**Engineer:** The target is a DUF4325 domain-containing protein from the Bacteroidota/Chlorobiota group: MNNTIINLEEYRTPSAKVFSGRPRGKEVREKSGIDELENKFDKIEIIIPDDIYAINPSFLEEFLLNIVTKLKEDDFYKRIKFTTHGEYEIEEDLHEAVSRILKKYNALA

The starting nanobody, numbered sequentially, is: EVQLVESGGGLVQPGGSLTLSCAASGSTSNIFLMAWYRQAPGKKRELVAEITRRGRIKYMDSVKGRFTISRDNAKNSVYLQMNSLRAEDTAVYYCAARLREPGGLRERHWGQGTLVTVSS

Predicted starting complex, target first:
């Protein structure tokens, strides 16, 4: 079983302490190849730079849109892990983003 | 690990009220959220209400204004006050919890469910 890593440092605007904005979320989804990596690997570890203050739900919603829609909630949390040595705790923002994605998906079904 | 025990289900007339309770035991310190789901015959299980550790609350649209979720941290318990009950609220109601783990949230833990029947 193969795991892979996406290091968000590679996608940070220099000196930025926040990941925010829907266009940025879409850009990072495309540049990281997260949707393609989900097909190839059993687990994806996403590394948050240790000096980040926040990753906004709007950014996460666009970044994770496709894999959350495909995997649904439980499989997403089984296969995608966010790691940091920093102080930021992603769980509330992540829960909000996942909930927004799934509400949109269910409304279109 | 975490164990969830629901109570308070029963038969009630339309327009009536009922309070569901869910007590969590075991390794409760990592609970990120607790929630109520329901499943009517022939339908998918759906979220009714949830409350996070920080107190953020969500309701499904059809119960908003009629149902209230609350928690008692001292008893590791959550409650669902159901008012103005309708026939379409008839379902098995399940307590659920998500625990934090490093890097994310664990799969939901489920209770066994408690039946609510709204009938004349």
């Amino acid at each position: 079983m193969n795991n892979t890593i996406i290091n968000l440092e590679e996608y940070r605007t220099p000196s930025a302490k926040v990941f925010s904005g829907r266009p940025r979320g879409k850009e990072v989804r495309e540049k990281s190849g997260i949707d393609e990596l989900e097909n190839k690997f059993d687990k994806i570890e996403i590394i948050i730079p240790d000096d980040i203050y926040a990753i906004n739900p709007s950014f996460l919603e666009e970044f994770l849109l496709n894999i959350v829609t495909k995997l649904k909630e439980d499989d997403f949390y089984k296969r995608i892990k966010f790691t940091t040595h920093g102080e930021y705790e992603i769980e509330e923002d992540l829960h909000e983003a996942v909930s927004r994605i799934l509400k949109k998906y269910n409304a279109l079904a | 690990e975490v164990q969830l025990v629901e109570s308070g289900g029963g038969l009630v007339q339309p327009g009536g009220s009922l309070t569901l309770s869910c007590a969590a035991s075991g390794s409760t310190s990592n609970i990120f959220l607790m929630a109520w789901y329901r499943q009517a015959p022939g339908k998918k299980r759906e979220l009714v209400a949830e409350i996070t550790r920080r107190g953020r609350i969500k309701y499904m649209d059809s119960v908003k204004g009629r149902f209230t979720i609350s928690r008692d941290n001292a008893k590791n318990s959550v409650y669902l006050q159901m008012n103005s009950l309708r026939a379409e609220d008839t379902a098995v109601y399940y307590c659920a919890a998500r625990l934090r783990e490093p890097g994310g949230l664990r799969e939901r833990h489920w209770g066994q469910g408690t039946l609510v029947t709204v009938s004349s």

**Analyst:** All structures and binding effects here are predictions, not experimental findings.

**Engineer:** The binder's Thr52, in CDR2, rests against and hydrogen-bonds to target Glu92. Might the Thr52→Lys mutant be expected to bind more poorly?

**Analyst:** Yes, poorer binding is expected. No reliable pose emerges; despite its complementary charge, lysine may be too long here.

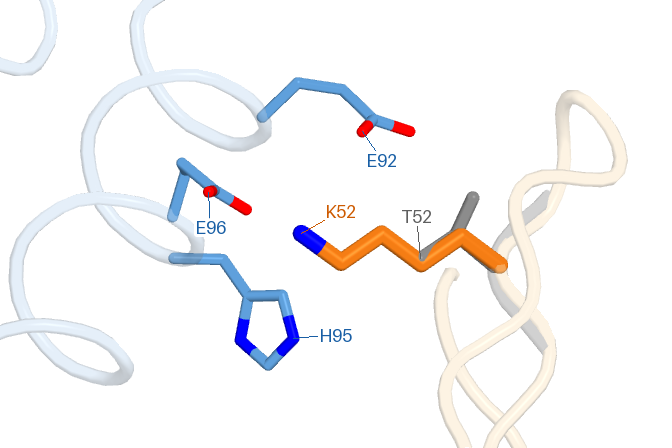
Thr52→Lys overlaid on the earlier pose, with the old side chain gray, the new orange, and target Glu92, His95 and Glu96 blue. In every panel, a dashed line is a polar contact in that particular model; some don't hold up in repeat predictions, and the text doesn't count them.

**Engineer:** CDR2's Glu50 hydrogen-bonds to target His95. How does Glu50→His compare with the best design so far?

**Analyst:** It probably underperforms. Its placement is uncertain, but histidine may partner His95 less well than a carboxylate does.

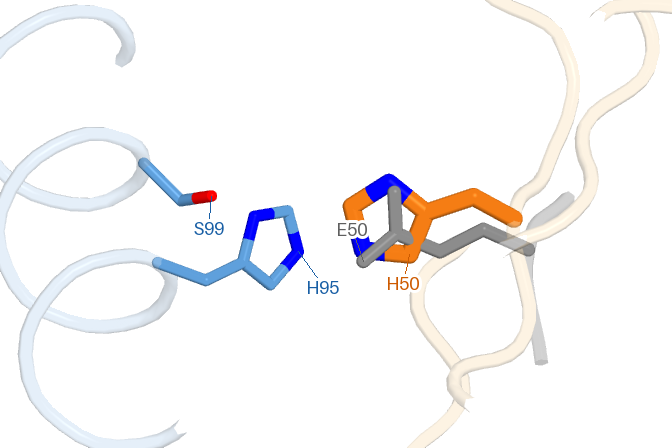
Glu50→His with target His95 and Ser99.

**Engineer:** Gly103, in CDR3, shares a backbone hydrogen bond with target Phe82. Would Gly103→Thr make the binder better?

**Analyst:** Probably, yes, and the swap is kept. Threonine only grazes target Lys81, and the Phe82 bond and some other contacts go. However, the backbones of binder Arg53 and Arg54 now bond to target Glu92, and Arg54's salt bridge moves from Glu89 to Asp93, so the benefit may be indirect.

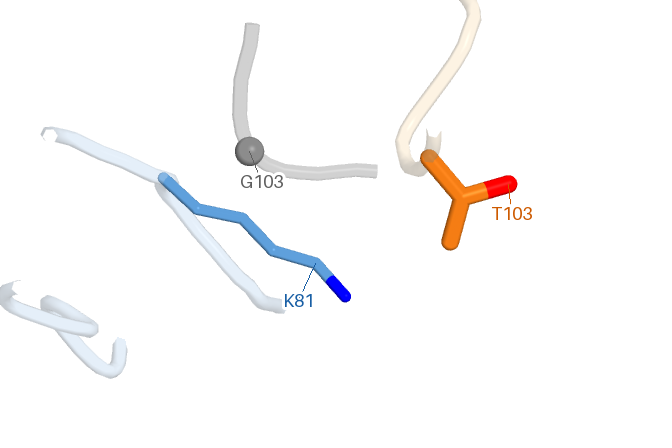
Gly103→Thr beside target Lys81, with the old binder overlaid on the new pose.

**Engineer:** CDR3's Arg100 lies against target Glu89 and Glu91, salt-bridging both. Is Arg100→Ile a help, a hindrance or neither?

**Analyst:** Neither, by prediction, so arginine stays. Isoleucine still touches Glu91, suggesting those bridges are dispensable.

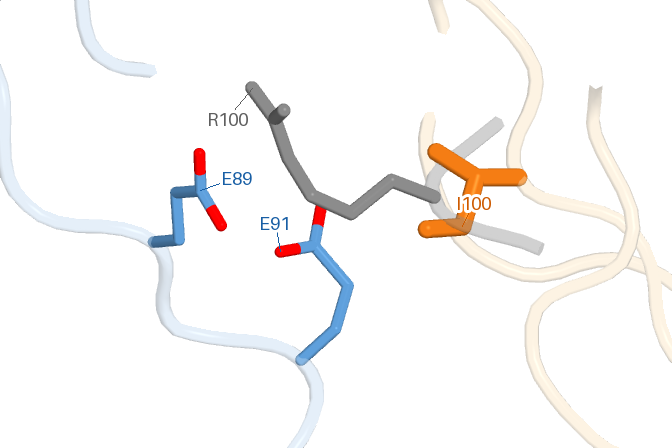
Arg100→Ile with target Glu89 and Glu91.

**Engineer:** CDR2's Arg54 bonds to target Glu89's backbone, contacts Glu92 and salt-bridges Asp93. Would binding be better or worse after Arg54→His?

**Analyst:** Far worse, the predictions say. No dependable pose results; the shorter, mostly neutral histidine probably cannot span this acidic patch.

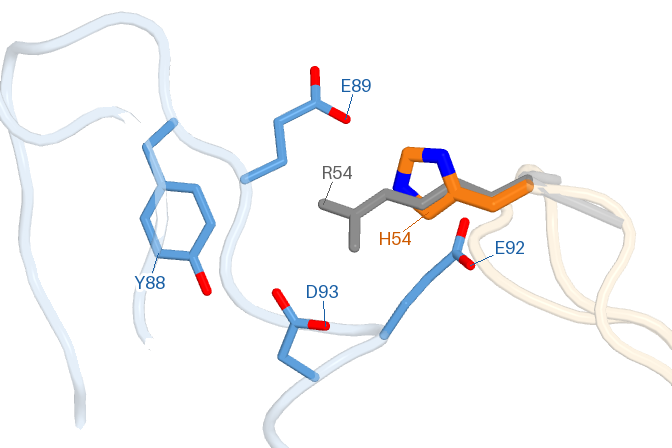
Arg54→His overlaid on the earlier pose, with target Glu89, Glu92 and Asp93.

**Engineer:** Does Arg100→His, replacing the binder's bridges to target Glu89 and Glu91, improve binding?

**Analyst:** No, predicted binding worsens. The pose is unresolved, but since isoleucine is tolerated, the ring seems a likelier cause than lost charge.

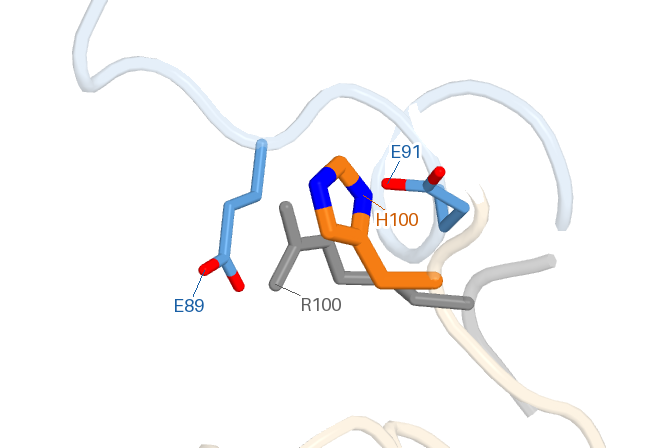
Arg100→His with target Glu89 and Glu91.

**Engineer:** Might Arg100→Ser, removing the same bridges, be expected to weaken binding?

**Analyst:** No, similar binding is expected, and arginine stays. Serine hydrogen-bonds to target Glu91 and the pose shifts, with contacts gained elsewhere perhaps offsetting those lost.

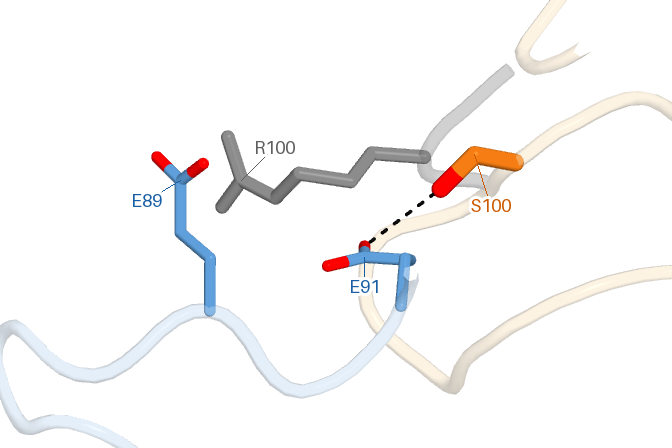
Arg100→Ser with target Glu89 and Glu91.

**Engineer:** CDR3's Arg98 forms a salt bridge with target Glu73. Evaluate Arg98→Trp against the best design so far.

**Analyst:** It is predicted to bind less well. The mutant cannot be placed reliably; the rigid indole may be too bulky.

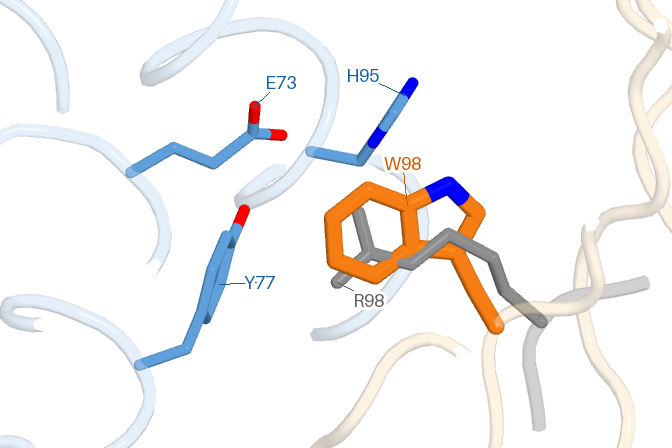
Arg98→Trp with target Glu73, Tyr77 and His95.

**Engineer:** Would Arg100→Tyr, at the contact with target Glu89 and Glu91, make the binder better?

**Analyst:** Probably not; it looks far worse. There is no trustworthy pose, but together with histidine, it suggests aromatic rings fit poorly here.

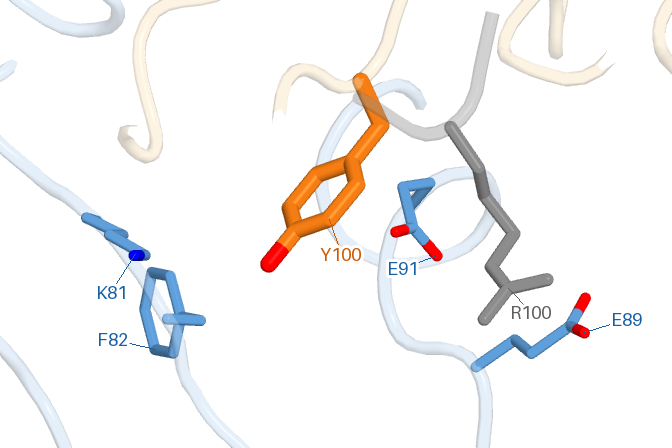
Arg100→Tyr with target Lys81, Phe82, Glu89 and Glu91.

**Engineer:** Phe32, in CDR1, nestles against target Glu91, Glu92 and His95. What is your verdict on Phe32→His?

**Analyst:** A large predicted hindrance. Its contacts are uncertain, though a smaller, more polar ring may cover that stretch of helix poorly.

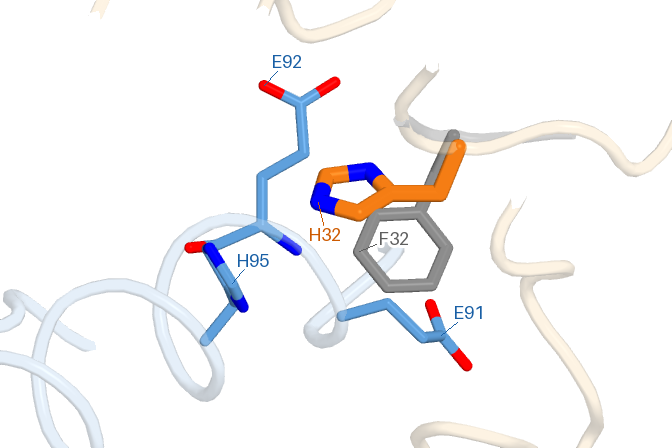
Phe32→His overlaid on the earlier pose, with target Glu91, Glu92 and His95.

**Engineer:** Binder Glu50 now presses against target His95 as well as bonding to it. Would binding be better or worse after Glu50→Thr?

**Analyst:** It is expected to be much worse. No clear pose emerges; threonine is plausibly too short to reach His95, and it lacks the charge.

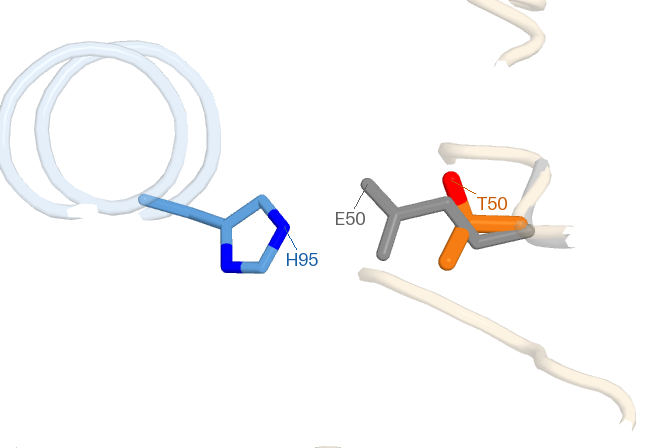
Glu50→Thr overlaid on the earlier pose, with target His95.

**Engineer:** Does Arg54→Ala, trimming the binder residue that spans target Glu89, Glu92 and Asp93, improve binding?

**Analyst:** No, computed binding is far worse. As with histidine, placement is unreliable, and arginine's reach and charge both seem to be missed.

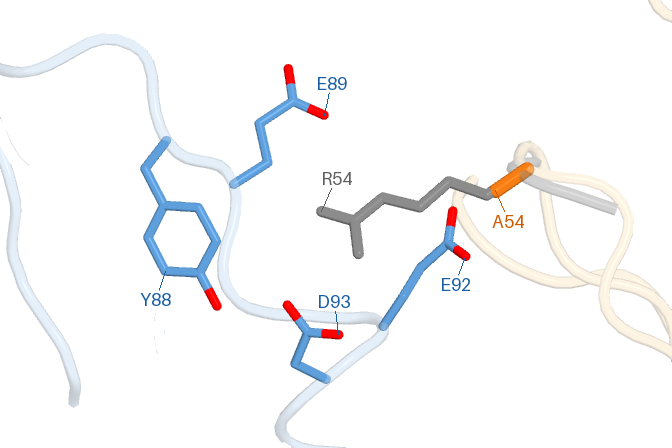
Arg54→Ala overlaid on the earlier pose, with target Glu89, Glu92 and Asp93.

**Engineer:** CDR2's Arg56 also salt-bridges target Asp93. Might the Arg56→Ser mutant be expected to bind more poorly?

**Analyst:** No, predicted binding is similar, and the swap is not kept. Serine makes no lasting contact, but binder Arg54 may satisfy Asp93 alone.

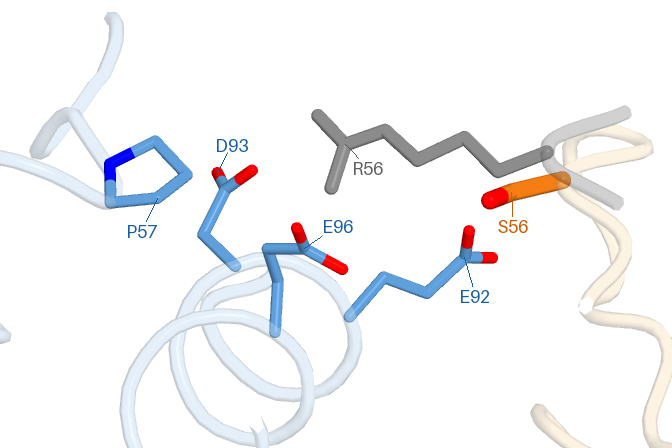
Arg56→Ser with target Pro57, Glu92, Asp93 and Glu96.

**Engineer:** Evaluate Glu50→Gln, at the binder's hydrogen bond to target His95.

**Analyst:** It probably falls far below the best design so far, and its pose is unsettled. Glutamine keeps glutamate's size, so this result, alongside histidine and threonine, points to a need for the carboxylate itself.

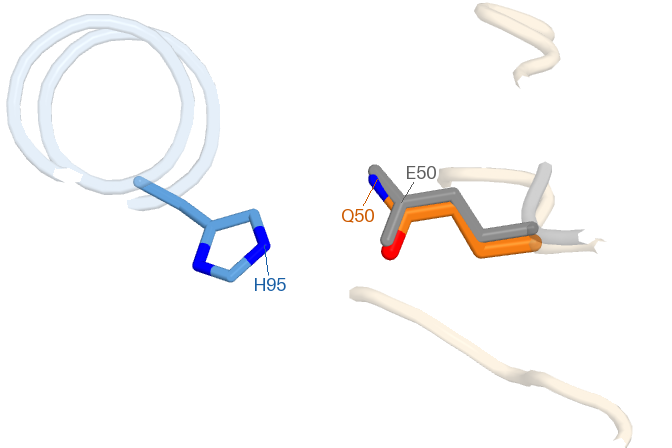
Glu50→Gln with target His95.

**Engineer:** CDR3's Arg106 leans on target Tyr77. Would Arg106→Ile make the binder better?

**Analyst:** Probably, yes, by a wide margin, and it is carried forward. Isoleucine sits against both Tyr77 and Glu91 of the target. Binder Arg100 trades target Glu89 for the Phe82 backbone, while Thr103's backbone bonds to target Lys81. A compact hydrophobic side chain may seat the whole loop better.

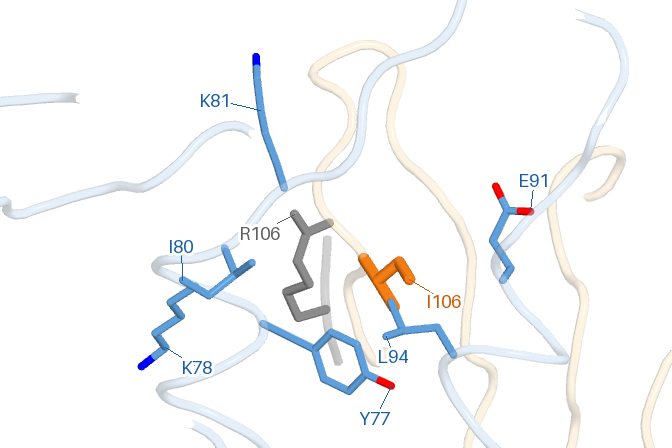
Arg106→Ile with target Tyr77, Lys81, Glu91 and Leu94.

**Engineer:** CDR3's Arg108 salt-bridges target Glu73 and Asp74. Is Arg108→Tyr a help, a hindrance or neither?

**Analyst:** A hindrance, as modelled. Tyrosine only brushes Glu73, and losing the positive charge beside two acids likely explains the decline.

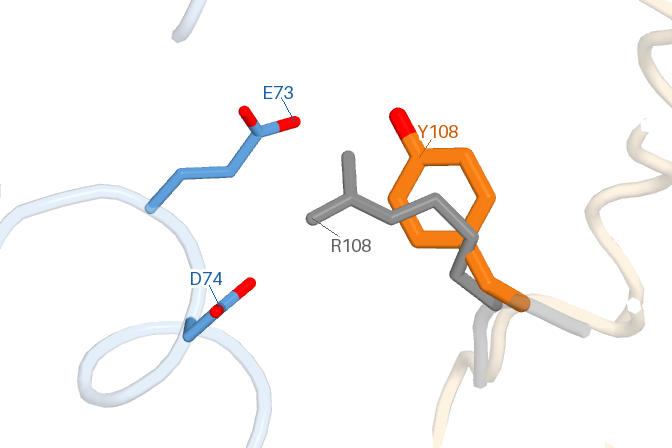
Arg108→Tyr with target Glu73 and Asp74.

**Engineer:** Binder Arg98 now lies against target Glu73 and Tyr77, still salt-bridging Glu73. Would binding be better or worse after Arg98→Leu?

**Analyst:** Better, by prediction, and the swap is kept. Leucine meets target His95 instead, while binder Arg56 bridges to target Asp93 and binder Leu105 touches target Lys78. Moderate hydrophobic bulk seems to suit this spot where tryptophan's does not, although that swap is in an earlier design.

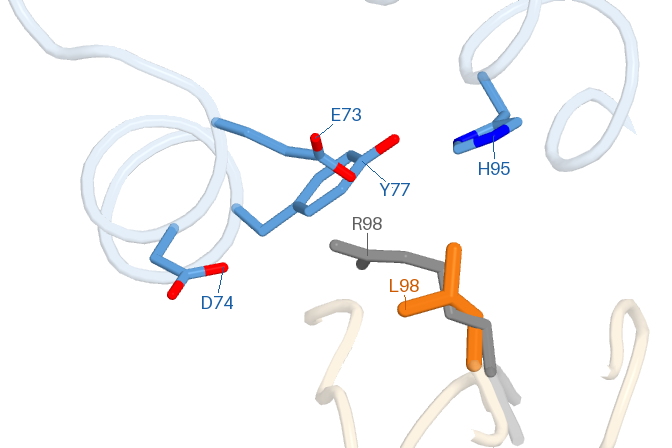
Arg98→Leu with target Glu73, Asp74, Tyr77 and His95.

**Engineer:** Binder Ile106 contacts target Tyr77 and Glu91. Does Ile106→Met improve binding?

**Analyst:** No, it is expected to weaken it. Methionine touches the same residues, so local contacts don't explain this. Its flexibility may contribute, as may the loss of binder Arg108's bridge to target Asp74.

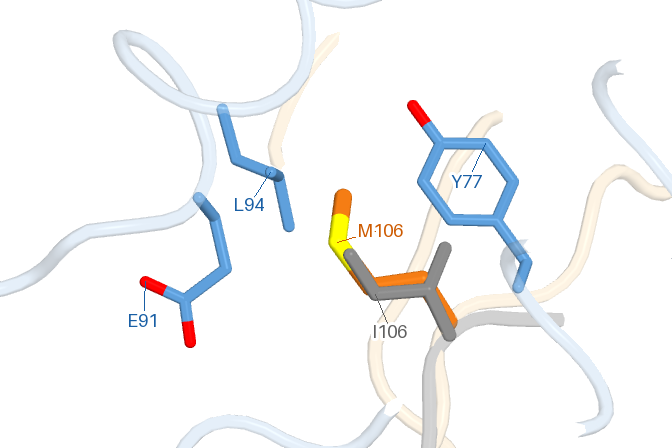
Ile106→Met with target Tyr77, Glu91 and Leu94.

**Engineer:** Which design is best overall?

**Analyst:** Gly103→Thr/Arg106→Ile/Arg98→Leu, which has a confidently modelled interface and is predicted to bind far better than the start: EVQLVESGGGLVQPGGSLTLSCAASGSTSNIFLMAWYRQAPGKKRELVAEITRRGRIKYMDSVKGRFTISRDNAKNSVYLQMNSLRAEDTAVYYCAALLREPTGLIERHWGQGTLVTVSS

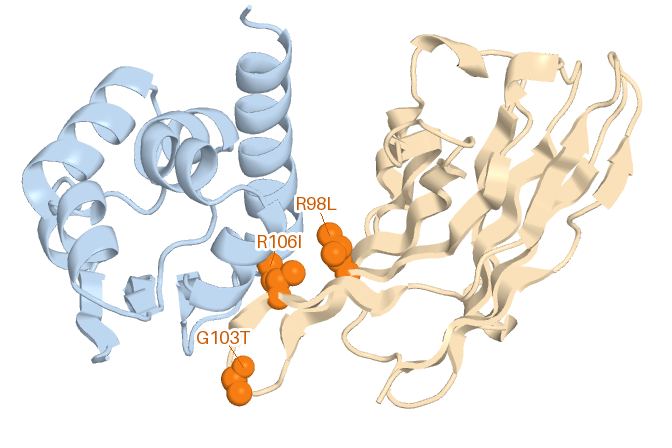
The final complex, with the target pale blue, the binder pale orange and the changed side chains as orange spheres.

**Engineer:** What does this target want from a binder?

**Analyst:** The predictions favor selective charge pairing on this acidic surface: binder Arg54 across target Glu89, Glu92 and Asp93, and binder Arg108 beside target Glu73 and Asp74. Around target His95 and Glu92, they favor the binder's Glu50 carboxylate, nonpolar Phe32 ring and small, polar Thr52.

More positive charge is not always better. Aliphatic side chains are preferred to arginine at binder positions 98 and 106, with leucine against target His95 and isoleucine against target Tyr77 and Glu91. Threonine is favored over glycine at binder position 103, while the charges at 56 and 100 look optional. In the binder, the predictions argue against aromatic rings at 98, 100 and 108, lysine at 52, histidine at 32, methionine at 106, and giving up Glu50 or Arg54.